The target is an acetyltransferase from Bacteroidota, possibly a single domain of it: MKTAKELMLASEPYRAMGKELFEDRQYAKEELYKYNSLAPSKIKERNQIIKKLFAKTGSRLFIEPPFRCDYGYNIEIGDNFYANYNCTILDGAKVSIGENVMFAPNVSLFTAGHPIHATPRNEGVGICLSYYYRRQCMDRR

The starting binder is a nanobody, numbered sequentially along its chain: QVQLVESGGGLVQVGGSLRLSCVVSGSVSSGPRMGWYRQAPGKRREMVADIFGNGRTNYAGSVKGRFTISRDNAKKTSYLQMNNVKPEDTGVYYCRLRTGDIYWGQGTQVTVSS

Computed backbone of the complex, before any changes:
Amino acid sequence: MKTAKELMLASEPYRAMGKELFEDRQYAKEELYKYNSLAPSKIKERNQIIKKLFAKTGSRLFIEPPFRCDYGYNIEIGDNFYANYNCTILDGAKVSIGENVMFAPNVSLFTAGHPIHATPRNEGVGICLSYYYRRQCMDRR
Amino acid sequence: QVQLVESGGGLVQVGGSLRLSCVVSGSVSSGPRMGWYRQAPGKRREMVADIFGNGRTNYAGSVKGRFTISRDNAKKTSYLQMNNVKPEDTGVYYCRLRTGDIYWGQGTQVTVSS
């Protein structure tokens, strides 16, 4: 039977990593709670939360609340990004979104441990990401 | 490319103070989790303190009440204020940035002399 010290030492790297990731997710949840609680007129404040939360953004963006993500810091977006209502990005791995991308309502991106790259299709009118959608992807402007 | 540059290390007497700085360059947001780690000779690198984009902080038990981490989001800079230093605080101090990938600075030596 290992001593309590031996068990602590053997598990310390994993426990530290698990706690760190949990705290990162809690930070994102707290910031997005603020984001999703702001009055509709608070566009600048919402954009500042996204610009702080995401790894990289362009200068122009508009994400309709509600919005959710796991970390934020695994998400990079290009300029002129638009996402309609109820966007969810589970960014356990890198999510790269190109320039001039528009998401229809209810777009969900689930990395499942694999990076995702999204670019405009057909002039940036919307993106269907079949990895997280069936064939019912919606193209909304 | 993302680069981290530490400064402020050096010799300090027991009970003294020292302030470390880490400037982040490159195309990254101001919100990533920033931290300071340290490594003494023959020891594993250990967390000292970290700070979120909203100012929330964590400290190792060995430095609570003596060290303070802060950040300036506009300058993409974190600071570690080390007060009442002890011999066990001697080591190489590394800045760390978590933004998907993990980035490390080259380290700055802190030596506490009695």

Every structure and every change in binding described here is computed, not measured.

What does F52Y+T99A do to the nanobody? It scores about level with the starting design, which stays as the working design. In CDR2, F52 rests against the target's E23 and Y27. Tyrosine keeps the Y27 contact and hydrogen-bonds to the target's D24, but the binder's R33 loses its hydrogen bond to the target's E20 backbone, so gain and loss may cancel. Position 99, in CDR3, only grazes the target with either residue.

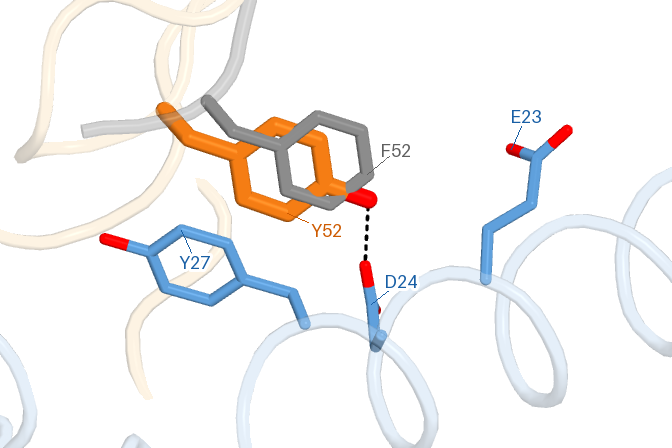
F52Y beside the target's E23, D24 and Y27, with the old side chain in gray, the new one in orange and target residues in blue. Each close-up shows one of several predicted models, with close polar atoms joined by dashes; the text follows the consensus of the predictions, so the two can differ.

How does G31K+R33S, in CDR1, fare? This step is predicted to bind far more weakly, with no reliable pose. G31 makes a backbone hydrogen bond with the target's K52, and R33 forms salt bridges with its E23 and D24. Serine gives up that charge pairing, while lysine may crowd a close backbone approach.

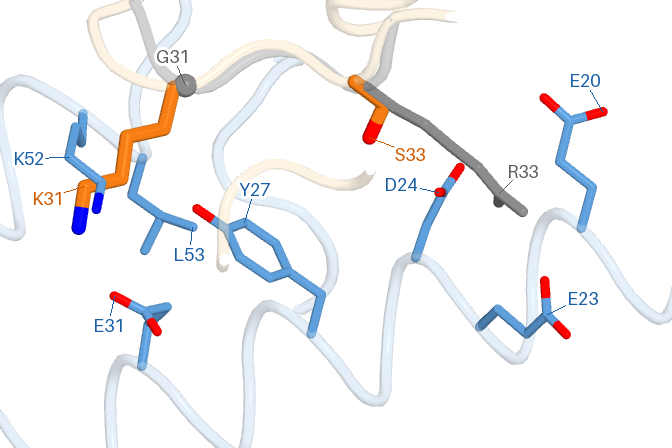
G31K+R33S laid onto the earlier pose, near the target's E20, E23, D24 and K52.

And S29T+R33M, in the same loop? The pair scores far below the working design and cannot be placed confidently. S29 hydrogen-bonds to the target's backbone at K52, F54 and A55. Threonine keeps a hydroxyl but adds a branch, and methionine offers length without charge. Leaving the acidic patch without R33's positive charge is a plausible cause.

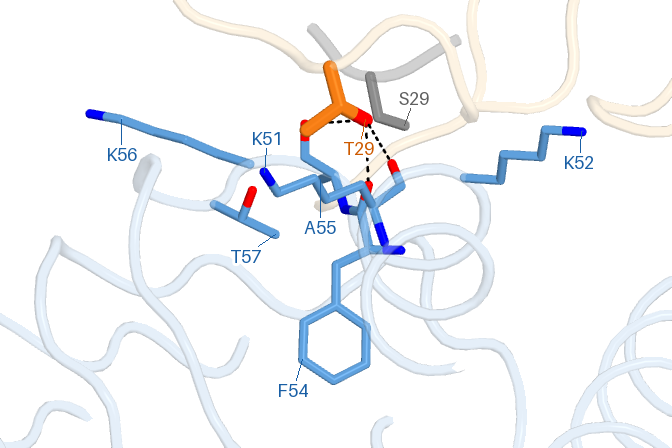
S29T with the target's K52, F54 and A55.

What happens with R33K+F52I? Predicted binding is far weaker, and the pose is uncertain. Lysine retains the charge facing the target's acids, though with shorter reach. Isoleucine puts a branched chain where a flat ring lay against the target's Y27. This step cannot separate the two effects.

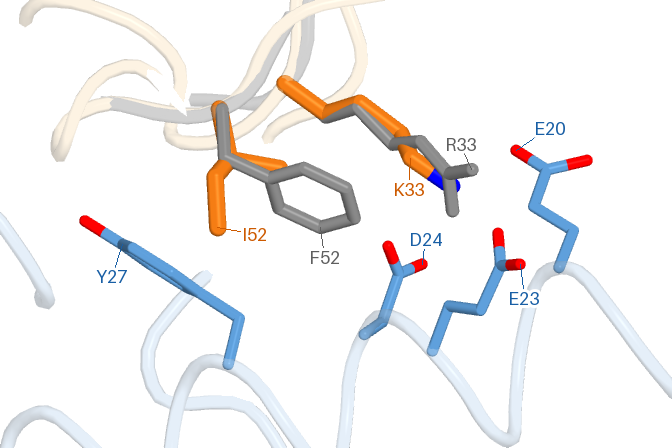
R33K+F52I laid onto the earlier pose, by the target's E20, E23, D24 and Y27.

Where does F52L+N58Y+G100R land? It scores far below the working design, without a dependable pose. All three mutations alter contacts: the F52 ring on the target's Y27, the hydrogen bond from N58 in CDR2 to the target's E23, and the backbone pairing of G100 in CDR3 with its Y73. Lost packing or added bulk could be responsible.

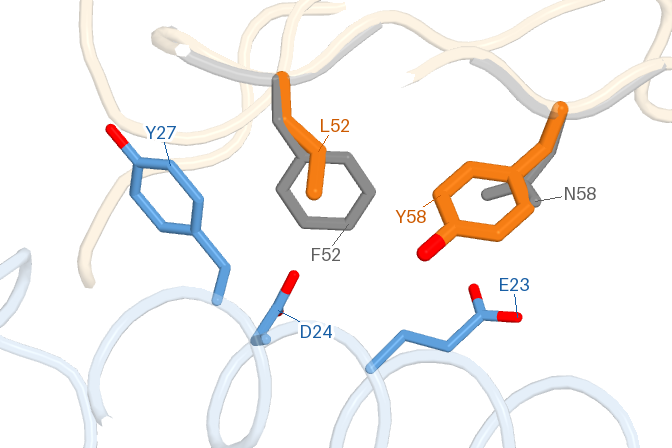
F52L and N58Y laid onto the earlier pose, near the target's E23, D24 and Y27.

What about V28M+S30Y+R96N? The variant is predicted to bind much more weakly, and no clear placement emerges. V28 and S30, in CDR1, only brush the target, whereas R96 in CDR3 forms a salt bridge with its E20. Losing that bridge is a natural suspect, though the larger CDR1 side chains may also interfere.

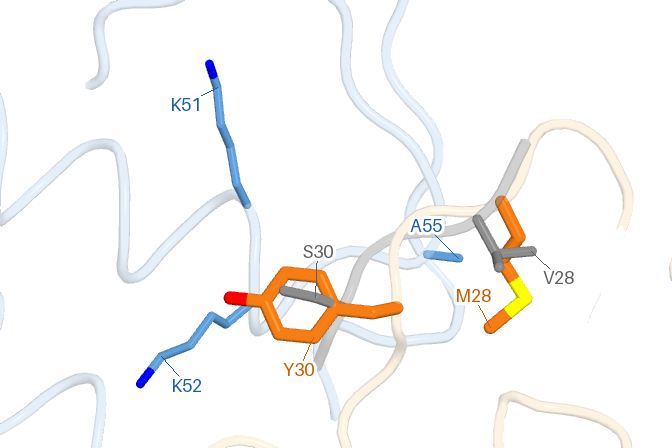
V28M and S30Y near the target's K51, K52 and A55.

How does F52N+T99R compare? It scores below the working design, and the nanobody shifts on the target. R99 gains a salt bridge to the target's E76 and the binder's R98 gains one to E20. However, N52 makes no lasting contact, N58 loses its hydrogen bond to the target's E23, and R98 stops packing against its Y73. The new charge pairs apparently do not cover those losses.

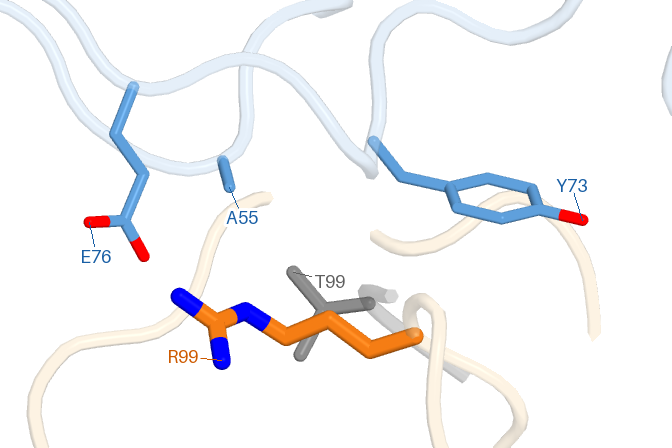
T99R with the target's A55, Y73 and E76.

What comes of F52R+R96P? Predicted binding becomes far weaker, with no trustworthy pose. Arginine at 52 might seem to suit the nearby acids, but it replaces the ring lying on the target's Y27. Proline at 96 removes the salt bridge to the target's E20 and may distort the base of CDR3.

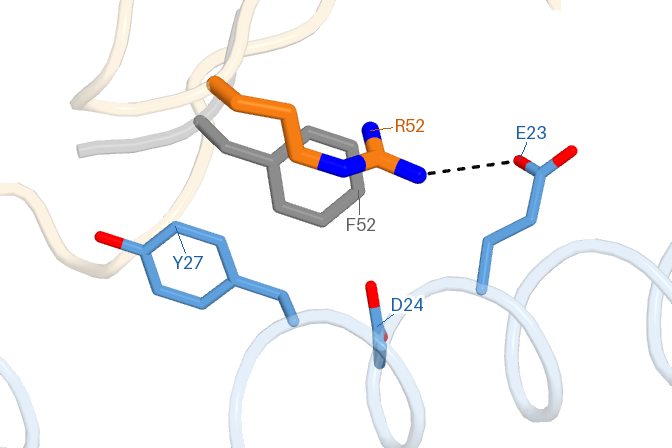
F52R beside the target's E23, D24 and Y27.

And the neighboring CDR2 mutations F52L+G53D? They score far below the working design, leaving the pose unresolved. Besides the loss of the ring, aspartate adds bulk and negative charge where G53 skims the target's Y27 and K52. The target's E31 lies in the same area and could repel it.

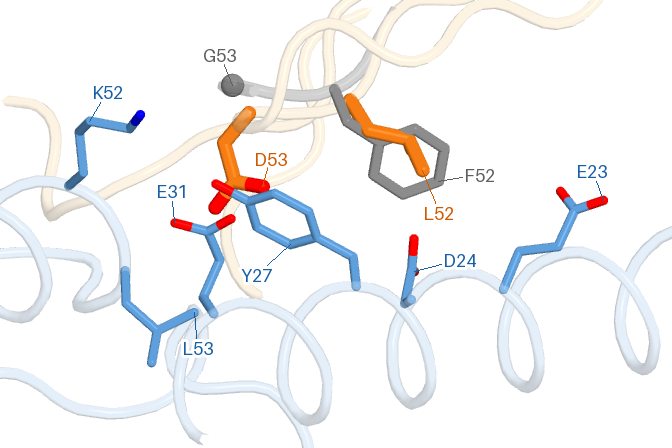
F52L+G53D laid onto the earlier pose, near the target's Y27, E31 and K52.

What is the effect of N58G+R96G? This variant is predicted to bind far more weakly and has no convincing pose. Glycines remove the side chains that hydrogen-bond to the target's E23 and pair with its E20. Every replacement of R96 so far has accompanied a steep drop, which suggests its charge matters, although it has never changed alone.

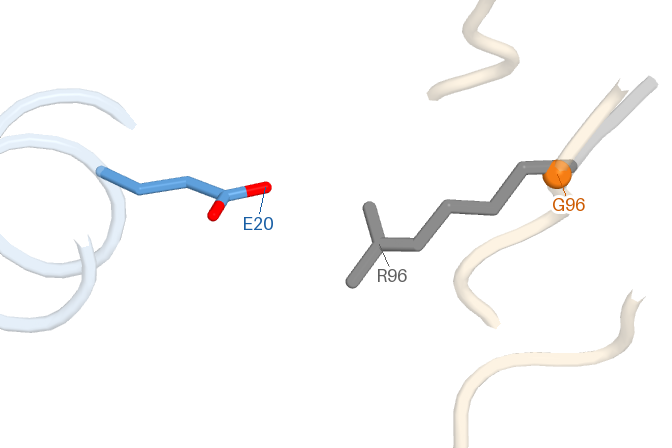
R96G opposite the target's E20.

How does S29N+P32G+T99A fare? It scores above the starting design and becomes the working design. N29 keeps a hydrogen bond to the target's F54 backbone and packs against A55, while G32 and A99 contribute little contact. The binder's N58 and R98 lose their hydrogen bonds to the target's E23 and Y73, so the contacts do not explain the gain. Swapping proline for glycine may let CDR1 settle differently.

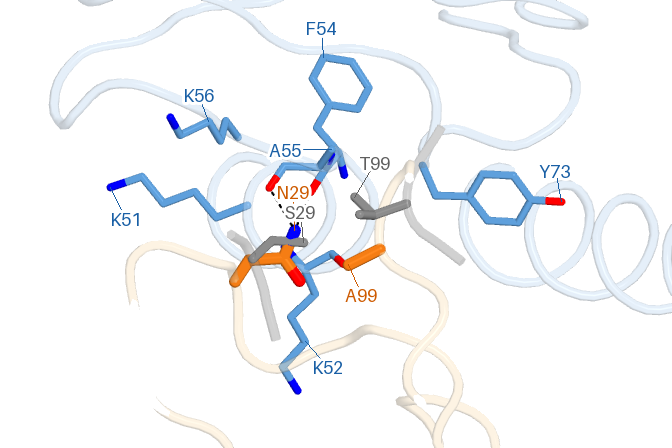
S29N and T99A near the target's F54, A55 and Y73.

What does G53Q+N58F do in CDR2? Predicted binding is far weaker than for the working design, and the placement is unreliable. G53 and N58 now only brush the target's Y27 and E23, respectively. Both replacements are larger, and a light contact need not mean there is room to grow.

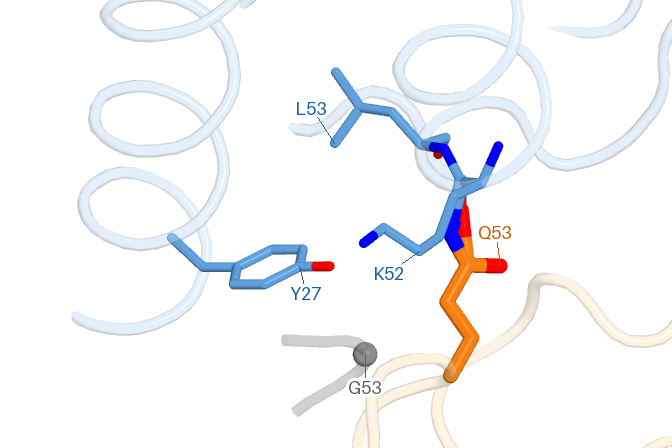
G53Q near the target's Y27, K52 and L53.

What about R98S+D101I, in CDR3? The pair scores far below the working design, with no well-defined pose. R98 lays its long side chain against the target's Y73, which serine is probably too short to do. D101 has no persistent contact at this stage, but isoleucine removes a negative charge near the target's K94.

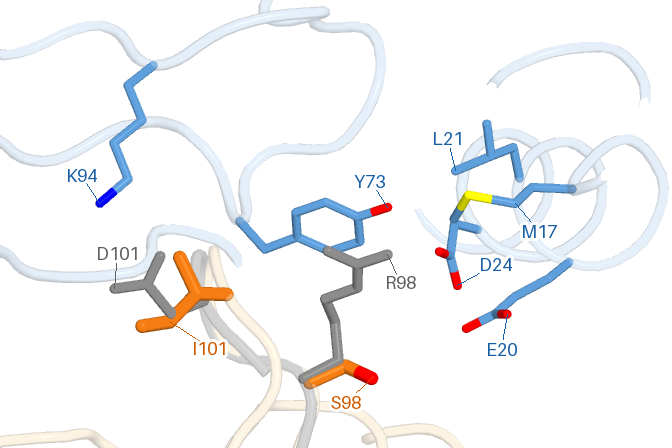
R98S+D101I laid onto the earlier pose, near the target's E20, Y73 and K94.

How does R33K+R56K compare? It is predicted to bind far more tightly and takes over as the working design. The pose shifts: where R33 paired with the target's E23 and D24, K33 pairs with E20 and D24 and packs against D24 and Y73. The binder's F52 moves from E23 onto D24.

The gain comes despite position 56 losing its salt bridge to the target's E30, N29 losing its backbone partner, and the binder's D50 approaching the like-charged E20. Lysine may simply fit the acidic patch better, though neither mutation is isolated. The result also casts suspicion on F52I in the earlier R33K+F52I step.

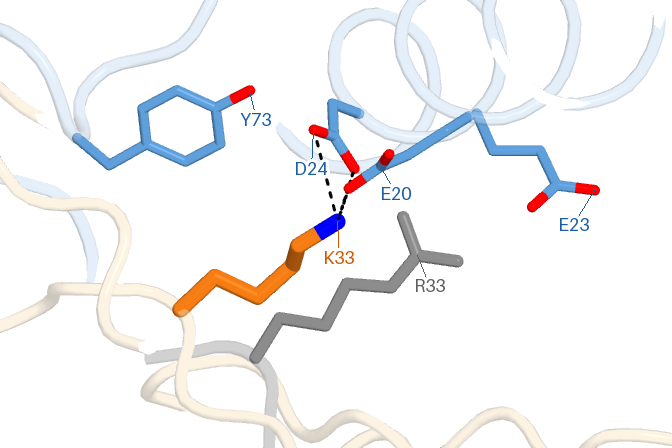
R33K among the target's E20, E23, D24 and Y73.

What happens with V28I+K33R+F52Y? It scores far below the working design. R33 forms salt bridges with the target's E20, E23 and D24 but lacks lysine's packing against Y73. Y52 adds a hydrogen bond to the target's D24, and I28, like valine, only grazes its A55. More polar contacts evidently need not help. Since F52Y appeared earlier in a neutral step, the return to arginine is the likelier cause.

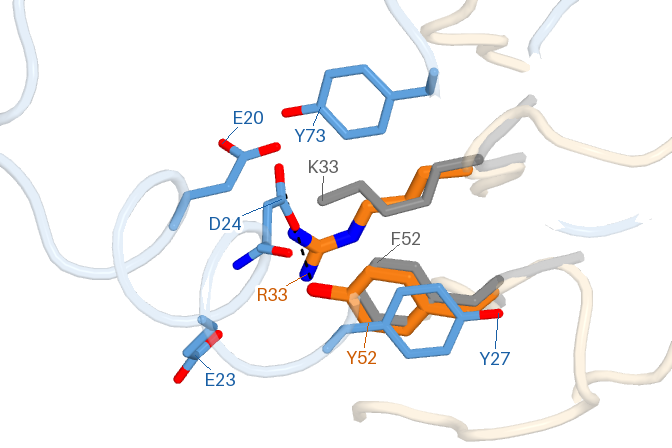
K33R and F52Y with the target's E20, E23, D24, Y27 and Y73.

Where does V28I+N29F land? This step scores above the working design and is carried forward. N29 had been left without a stable contact, whereas F29 packs against the target's A55 and K56, plausibly using the lysine's nonpolar stem. I28 stays peripheral. The binder's S27 gains a hydrogen bond to the target's K56 and S30 a backbone one to A55, so the ring may help seat the whole loop.

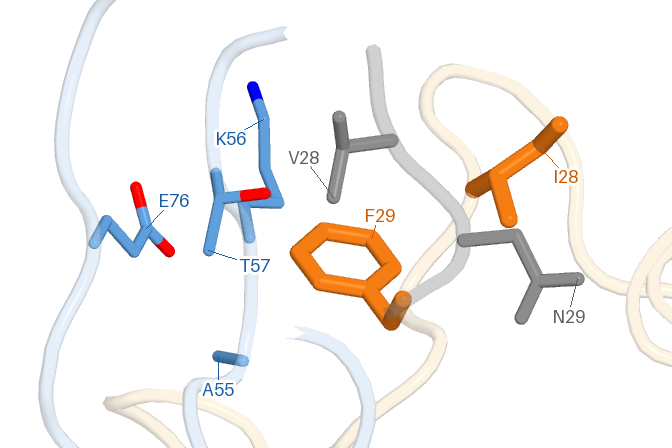
V28I+N29F beside the target's A55, K56 and T57.

What is the effect of G31V+N54Y? Predicted binding is much weaker, and no reliable pose is found. G31 now pairs with the target's F54 backbone, where valine may be too bulky. N54, in CDR2, lies against the target's Y27 and hydrogen-bonds to both Y27 and E31, an arrangement that the much longer tyrosine is unlikely to reproduce.

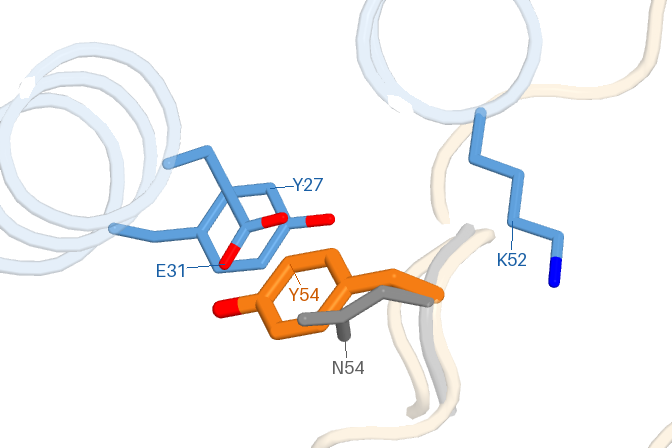
N54Y laid onto the earlier pose, near the target's Y27, E31 and K52.

And G31S+K56S? The pair scores below the working design and is not kept. S31 trades glycine's backbone bond with the target's F54 for contacts with K51, K52 and A55. Meanwhile, the binder's S27 loses its hydrogen bond and F29 comes off the target's A55, suggesting that even a small side chain disturbs CDR1. Shortening the binder's K56 also reduces its packing against the target's Y27.

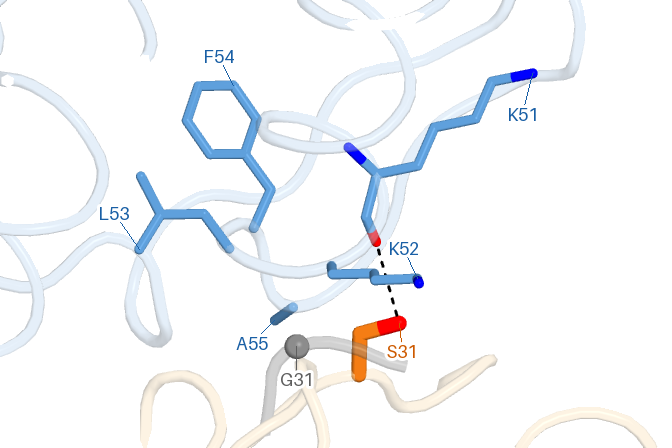
G31S near the target's K51, K52, F54 and A55.

The best design overall therefore carries V28I+S29F+P32G+R33K+R56K+T99A. It scores far above the start and has a confidently predicted interface.

Its sequence is: QVQLVESGGGLVQVGGSLRLSCVVSGSIFSGGKMGWYRQAPGKRREMVADIFGNGKTNYAGSVKGRFTISRDNAKKTSYLQMNNVKPEDTGVYYCRLRAGDIYWGQGTQVTVSS

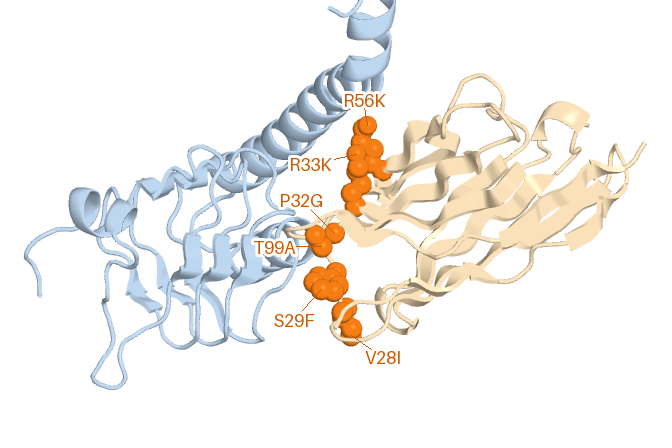
The final complex, with the target in pale blue, the binder in pale orange and side chains that differ from the start as orange spheres.

What does this target want from a binder? The predictions favor positive charge facing its E20 and D24, supplied by R96 and by position 33, where lysine appears to fit better than arginine. Against the target's Y27, they favor an aromatic ring at binder position 52, a compact hydrogen-bonding N54 and the long side chain of K56. The target's Y73 is held by the binder's K33, R98 and the backbone of G100. At the edges, the binder's D101 pairs with the target's K94, and framework residue R44 with its E12.

Along the target's F54 to K56, the predictions favor a phenylalanine at binder position 29 and close backbone pairing through S30 and G31. They disfavor combinations that remove the charge at 33 or 96, take the ring from 52, shorten R98, or put side chains on the glycines at 31 and 53. Because mutations always came in groups, these preferences are inferences, but they point to close fit mattering more than extra salt bridges.